# Reshaping a minibinder against endoribonuclease YbeY

The target is endoribonuclease YbeY from Bacillota.

Target sequence: MEIIISSFDDSPVPASVTKVISSVLAMAAEVYQLTPGHEVSVTLADNQYIQELNREYRGKDRPTDVLSFALNEGDEPEILAGPDGIATLLGDIIISLEMAESQAREYGHSLERELAYLTVHGMLHLLGYDHEEAAEKILMRQEEESILSRLDIVRQE

Starting binder sequence: SRHAANLTPGGRQELPDEFGERRLAKFKLLQKARRERRGEGEEDAPSDAEARRMLLELMAAQAN

Predicted starting complex, target first:
Amino acid sequence: MEIIISSFDDSPVPASVTKVISSVLAMAAEVYQLTPGHEVSVTLADNQYIQELNREYRGKDRPTDVLSFALNEGDEPEILAGPDGIATLLGDIIISLEMAESQAREYGHSLERELAYLTVHGMLHLLGYDHEEAAEKILMRQEEESILSRLDIVRQE
Amino acid sequence: SRHAANLTPGGRQELPDEFGERRLAKFKLLQKARRERRGEGEEDAPSDAEARRMLLELMAAQAN
């Protein structure tokens, strides 16, 4: 799977941030058997920029920690295993680095652990997981914990 | 530590409209690949206005 990581303002992304996000997405690609032709984009932002996206595209005028914009409607499962995977664009994950930093401090764990969680959460949304219902929330959390545990990223605060 | 967009000496902030246009370009590329996989041609392609409406509906329907 191709992984593109950038900043909304073209500033350099710290290597530690790139490393943790890449590791999570590479593990997800392995778990879900995503071919090299799949692509995911991650954009690091601040609270103001992610709030502007949230307002513009979701009708919610507030910052959030992560937004996911899938390019698939979840009705094309062959794309996940497709032989022509070079045109398989999963979509965009937007993470507020500002909110991730404040949440890590509040929860008493590392920024890297917070970014890993937000990245896997965003990736599962791109793959069509949902959490509207209680059963869906449980399933999604189990999948998130499965990926994070494979990377030895655990809730050890 | 780095500054917000009102002072961007080394880079240019991507505006929300530019984000939307970048997504539209990717969406059209994906739709083209899907048409080719189905054996369809460019006559089956949506117009730019149609593609934009389809993408906006997709983005509005998705959860956070």

Everything said here about structures and binding comes from computed predictions rather than measurements.

## The binder's second helix

What is the expected binding outcome of the binder swaps E14D and F19M?

Result: Probably diminished binding, so the starting design remains the template, the best design so far. There, the backbone of Glu14 hydrogen-bonds to the target's Phe8 and Tyr49, while Phe19 rests against the target's Leu53, Tyr57, Phe69, Asp92 and Ile94. The variant cannot be placed reliably, and either swap could be responsible.

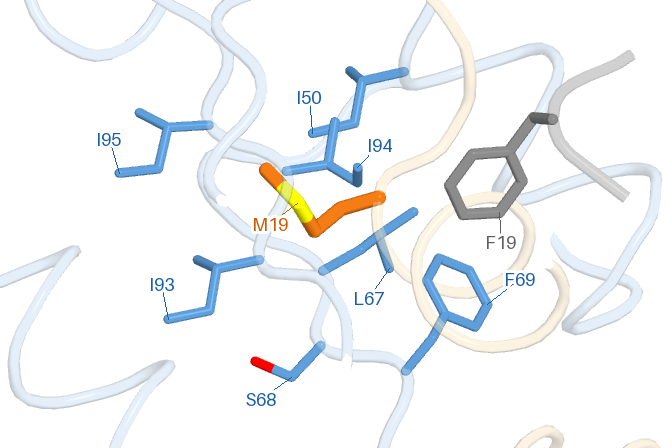
F19M laid onto the template's pose near target Phe69 and Ile94, with the old side chain gray, the new one orange and target residues blue. Here and below, any dashes link polar atoms that lie close in one sampled model; the discussion ignores those that don't recur across predictions.

Up, down, or flat: binding after R22M and A33G?

Result: Down, by prediction. Binder Arg22 forms a salt bridge with target Asp92, which methionine cannot reproduce. Ala33 has no steady contact, but glycine there could loosen the helix. With no dependable pose for the variant, both explanations are tentative.

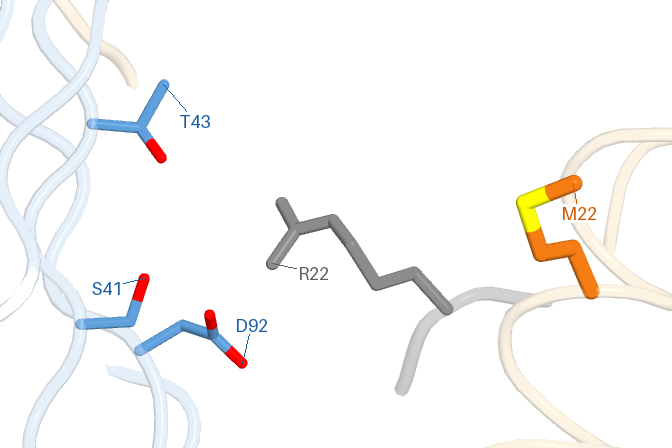
R22M laid onto the template's pose near target Ser41, Thr43 and Asp92.

How do F19I and R34K affect the binder's recognition of the target?

Result: Predicted recognition suffers, and the variant's position is uncertain. Isoleucine may cover less of the hydrophobic patch than binder Phe19 does. Lysine keeps the charge of binder Arg34 but may not reproduce its hydrogen bond to target Asn72 and salt bridge with target Glu76.

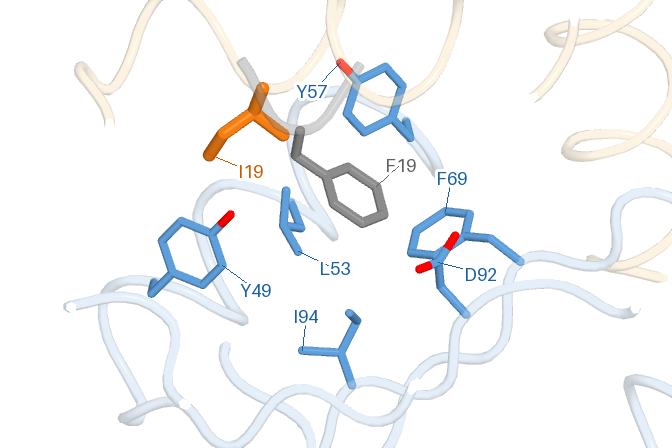
F19I laid onto the template's pose among target Leu53, Tyr57, Phe69 and Ile94.

Would P16V help or hurt the interaction with the target?

Result: It is predicted to help, and this variant becomes the template. Binder Pro16 lies against target Glu52 and Leu53, with a backbone hydrogen bond to Tyr57. Valine loses that bond but adds the target's Tyr49 and Glu56 to its packing partners, and the wider coverage may explain the gain. Elsewhere, binder Arg12 gains a salt bridge with target Asp46, while Arg22 loses its bridge to Asp92, which therefore looks dispensable.

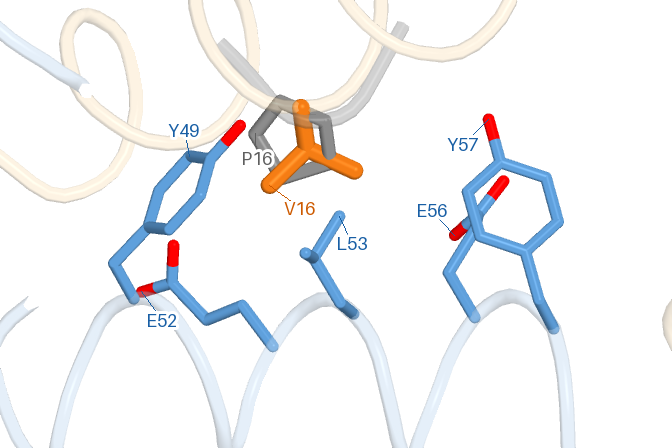
P16V beside target Tyr49, Glu52, Leu53 and Glu56.

What binding outcome is expected from F19M alone?

Result: Probably weaker binding. Binder Met19 keeps the target's Asp92 and Ile94 and picks up Tyr49, but lets go of Leu53, Tyr57 and Phe69. A broad, rigid ring appears to span this patch better than a flexible chain, consistent with both earlier variants that replace Phe19.

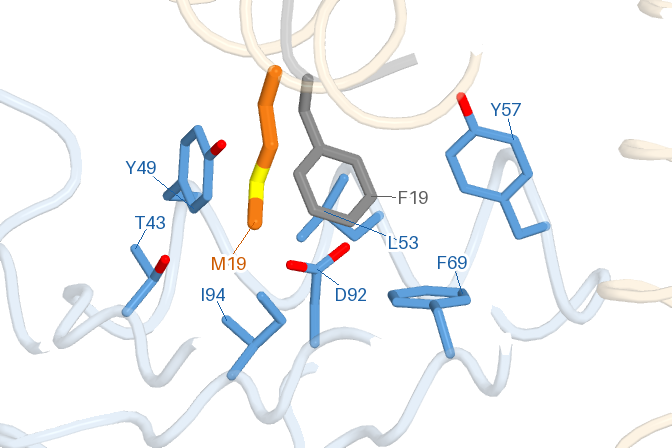
F19M among target Tyr49, Leu53, Tyr57, Phe69, Asp92 and Ile94.

Does binding go up, go down or stay flat after V16T and F27R?

Result: Sharply down in the prediction, with no reliable pose. Threonine resembles binder Val16 in shape but brings a hydroxyl to its contact with target Tyr49 and Leu53. Arginine puts a charge where binder Phe27 lies on target Leu71. Both swaps make a greasy contact more polar, and either could account for the drop.

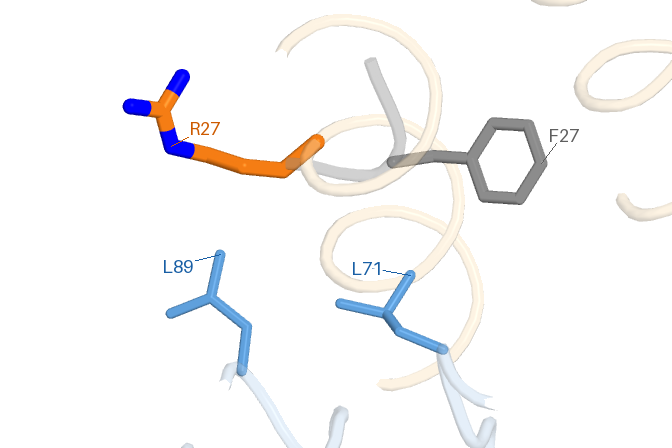
F27R laid onto the template's pose near target Leu71 and Leu89.

What do K26N and A33M do to recognition of the target?

Result: Predicted recognition suffers badly. Binder Lys26 lays its long chain against target Leu71 and Leu89 and pairs its charge with Asp92. Short, neutral asparagine is ill suited to either job. Methionine adds bulk where binder Ala33 only grazes target Ile86. The variant has no trustworthy pose, and the two effects cannot be separated.

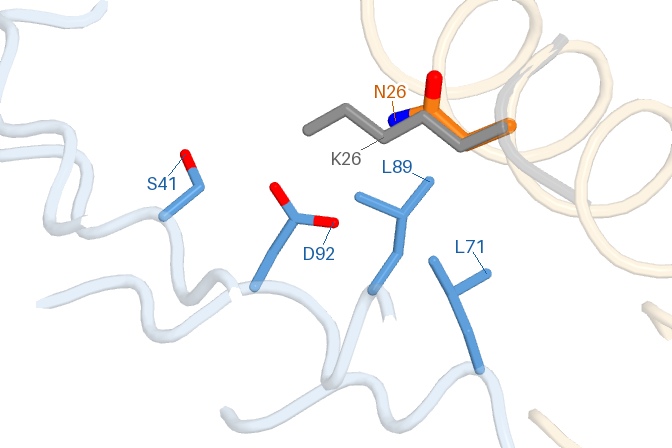
K26N laid onto the template's pose near target Ser41, Leu71, Leu89 and Asp92.

Would G20F and L29R help or hurt the interaction?

Result: They help in the model, and both enter the template. Binder Gly20 hardly reaches target Tyr57, whereas phenylalanine packs against it and should also suit a helix better. Binder position 29 only brushes target Leu89, before and after. The new aromatic contact is the likelier cause, though neither swap is tested alone.

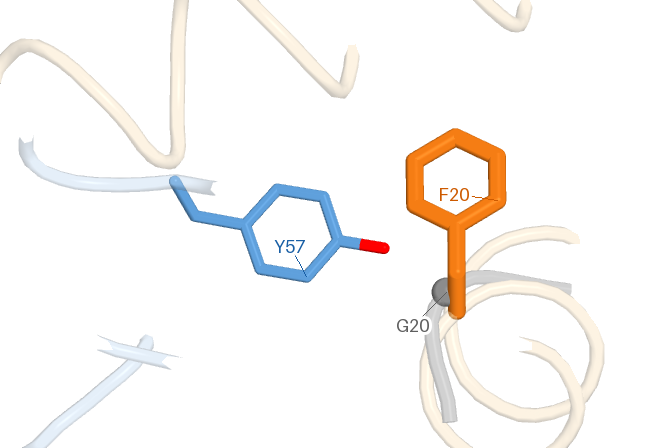
G20F beside target Tyr57.

## The third helix, the loops and nearby positions

What is the expected binding outcome of A60R?

Result: Probably unchanged binding, so the template keeps Ala60. That alanine skims the target's Tyr57 and Arg58. Arginine packs on Tyr57 and forms a salt bridge with Glu56, but binder Gln13 loses its hydrogen bond to the same glutamate. The gain and loss may roughly cancel.

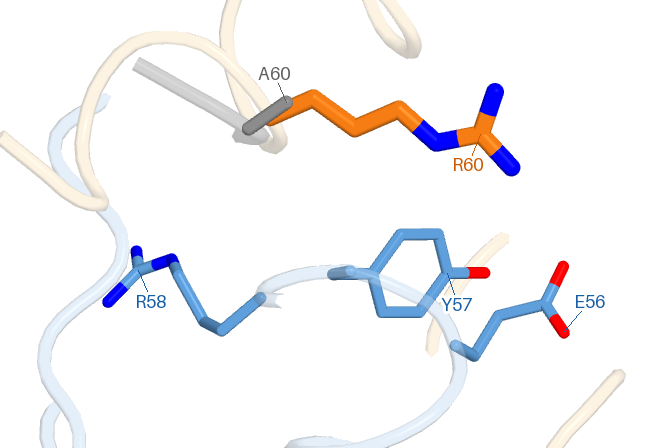
A60R near target Glu56, Tyr57 and Arg58.

Up, down, or flat: binding after R29E and L58Y?

Result: The prediction goes down. Binder Leu58 packs on target Leu71, while tyrosine rests on Glu73 instead, giving up a hydrophobic partner. Binder Glu29 skims target Leu89 just as arginine does, although its negative charge may be unwelcome on this acidic target. The binder's Ala4 and Leu15 also lose contacts around target Phe8 and Asp9, so the cause is unresolved.

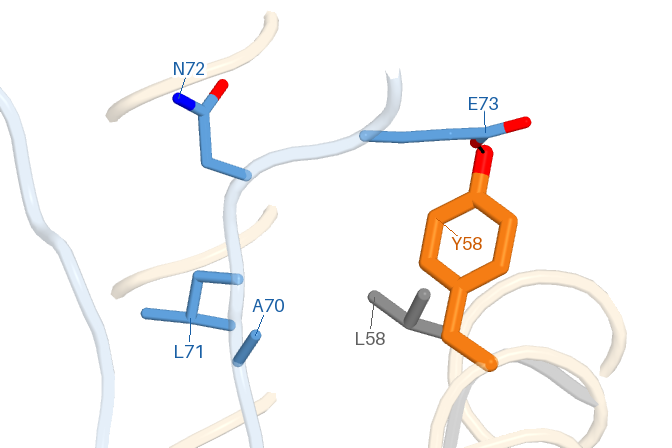
L58Y near target Ala70, Leu71, Asn72 and Glu73.

How does Q62E affect recognition of the target?

Result: Modelled recognition looks essentially the same, and the swap is not kept. Binder Gln62 packs on target Phe69 and Ala70, hydrogen-bonds to the Ala70 backbone, and bonds to Arg58 through its own backbone. Glutamate exchanges all this for a salt bridge with Arg58, apparently an even trade.

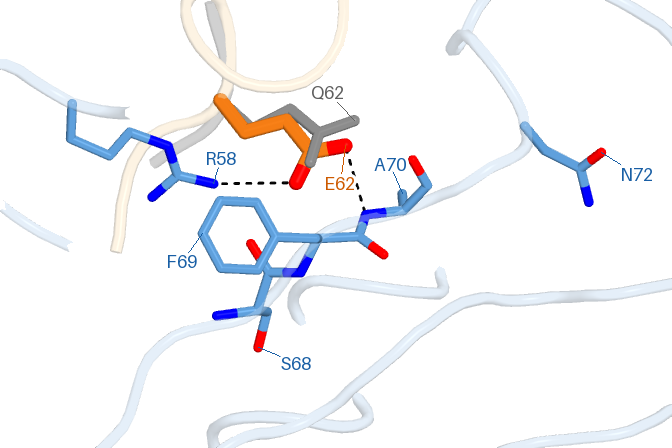
Q62E near target Arg58, Phe69 and Ala70.

Would R37A and A45E help or hurt the interaction?

Result: Neither, really, according to the prediction, and the template stands. Binder Arg37 hydrogen-bonds to the backbone of target Glu78, while alanine makes no lasting contact. Binder position 45, in a loop, has no steady partner with either side chain. The lost peripheral bond seems to matter little.

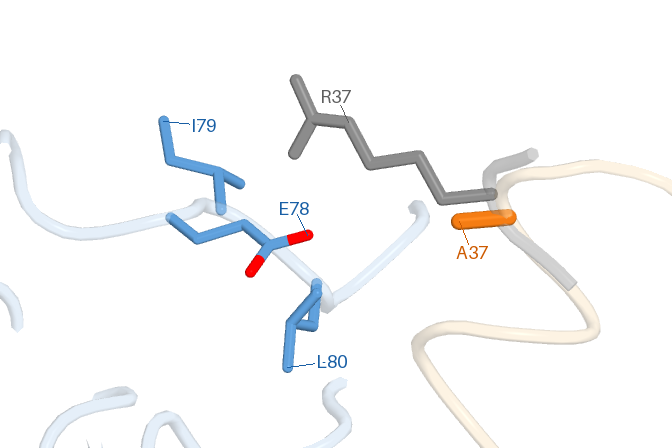
R37A near target Glu78, Ile79 and Leu80.

What binding outcome is expected from L58I and A63N?

Result: Probably no change, and neither swap is adopted. Binder Ile58 loses leucine's packing on target Leu71 and only grazes Ala70 and Glu73. In the binder's tail, Asn63 hydrogen-bonds to target Glu132, replacing the backbone bond from Ala63 to target Arg58. Either the changes offset each other, or the Leu58 contact is modest and its loss alone does not explain the earlier drop with tyrosine.

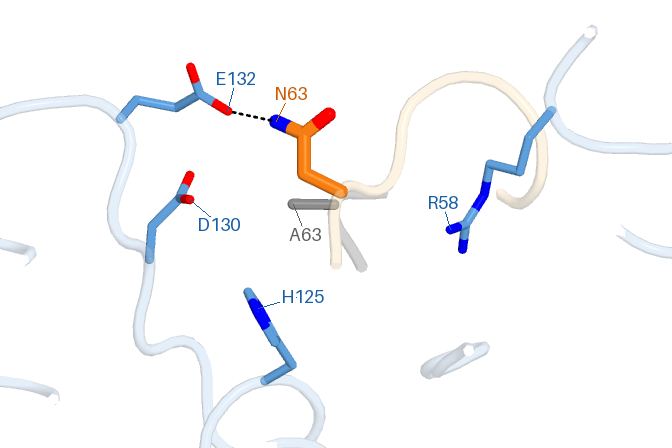
A63N near target Arg58, His125, Asp130 and Glu132.

## Around the target's acidic residues

Does binding go up, go down or stay flat after R23M and A60R?

Result: Up, by prediction, and both swaps join the template. Binder Arg23 packs on target Phe69 and Leu71, hydrogen-bonds to the backbone of Phe69 and Ala70, and forms a salt bridge with Asp92. Methionine gives up the polar bonds and lies against Leu71 and Asp92. Binder Arg60 again engages target Glu56 and Tyr57.

Because A60R alone is neutral on the same template, R23M probably drives the gain, perhaps with help from its partner. Arginine's bonds may not repay the cost of burying its charge among hydrophobic residues.

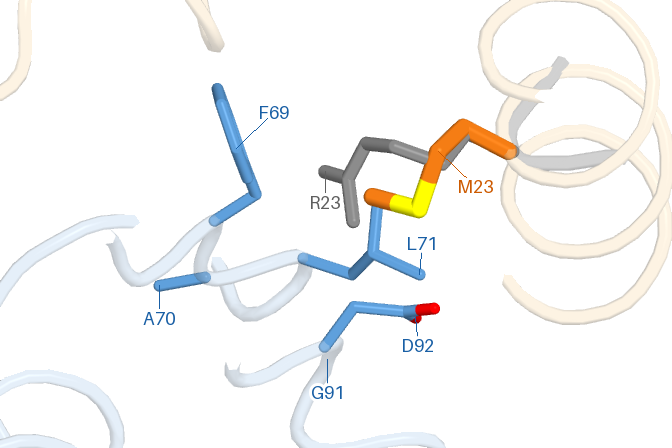
R23M near target Phe69, Ala70, Leu71 and Asp92.

What do R29L and R34K do to recognition of the target?

Result: Predicted recognition stays about the same, so both arginines remain. Binder Arg29 now packs on target Leu89, and leucine does likewise, suggesting that this contact needs carbon atoms more than charge. Binder Arg34 forms a salt bridge with target Glu73 in this template, whereas lysine finds no steady partner, at little apparent cost.

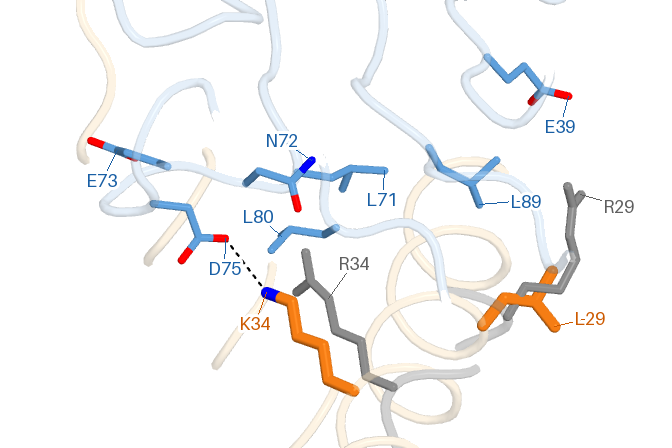
R34K and R29L near target Leu71, Asn72, Glu73 and Leu89.

Would R12K and R29G help or hurt the interaction?

Result: They are expected to hurt. Binder Arg12 forms a salt bridge with target Asp46 and a hydrogen bond with Gln48. Lysine packs on Gln48 and Glu52 but makes neither bond, despite its matching charge. Glycine at binder position 29 loses the contact with target Leu89 and may destabilise the helix. Either swap could explain the decline.

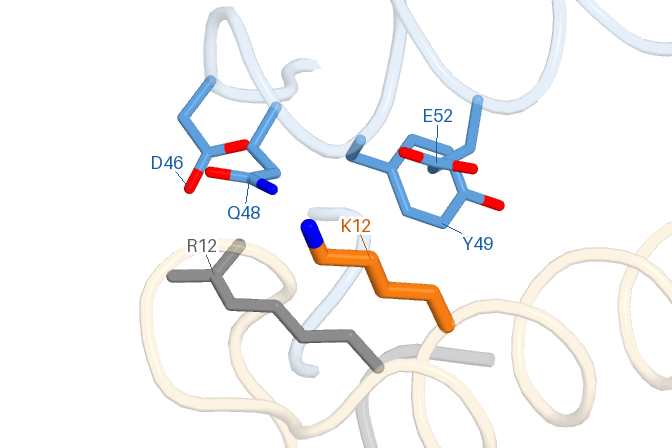
R12K near target Asp46, Gln48, Tyr49 and Glu52.

What is the expected binding outcome of G11D and R60M?

Result: Probably improved binding, and both swaps are carried forward. Binder Met60 keeps arginine's packing on target Tyr57 without its bonds to Glu56, and binder Val16 regains contact with target Leu53. Binder position 11 has no steady partner as glycine or aspartate, though aspartate near the start of a helix can stabilise it. The contacts alone do not settle which swap helps.

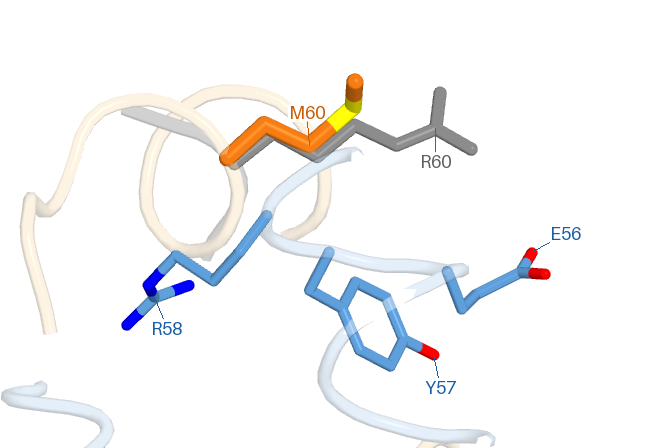
R60M near target Glu56, Tyr57 and Arg58.

## The interface as a whole

This last variant is the best overall. It carries G11D, P16V, G20F, R23M, L29R and A60M relative to the start, and is predicted to bind far better, with a confidently modelled interface.

Final binder sequence: SRHAANLTPGDRQELVDEFFERMLAKFKRLQKARRERRGEGEEDAPSDAEARRMLLELMMAQAN

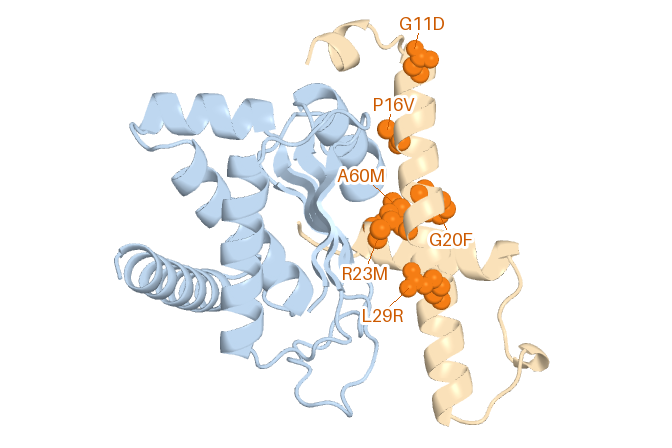
The final complex, with the target pale blue, the binder pale orange and side chains that differ from the start as orange spheres.

What does this target want from a binder? The predictions favor hydrophobic coverage of its Tyr49, Leu53, Tyr57, Phe69, Leu71 and Ile94. On the binder, that means an aromatic ring at position 19 and valine at 16, the best-supported choices, and probably methionine at 23. Phe20, Met59 and Met60 gather around target Tyr57, while Phe27, Leu30 and Leu58 cover target Leu71.

Charge appears most useful at binder Lys26, which combines packing with a salt bridge to target Asp92, and at Arg12, which reaches target Asp46 and Gln48. Both inferences come from paired swaps. Position 29 accepts arginine or leucine against target Leu89, and the added salt bridges at positions 60 and 62 bring no predicted gain by themselves.

The predictions argue against replacing Phe19 and, less firmly, against polar side chains at 16 and 27, a shortened side chain at 26, lysine at 12, tyrosine at 58, glutamate at 29 and new glycines within the second helix.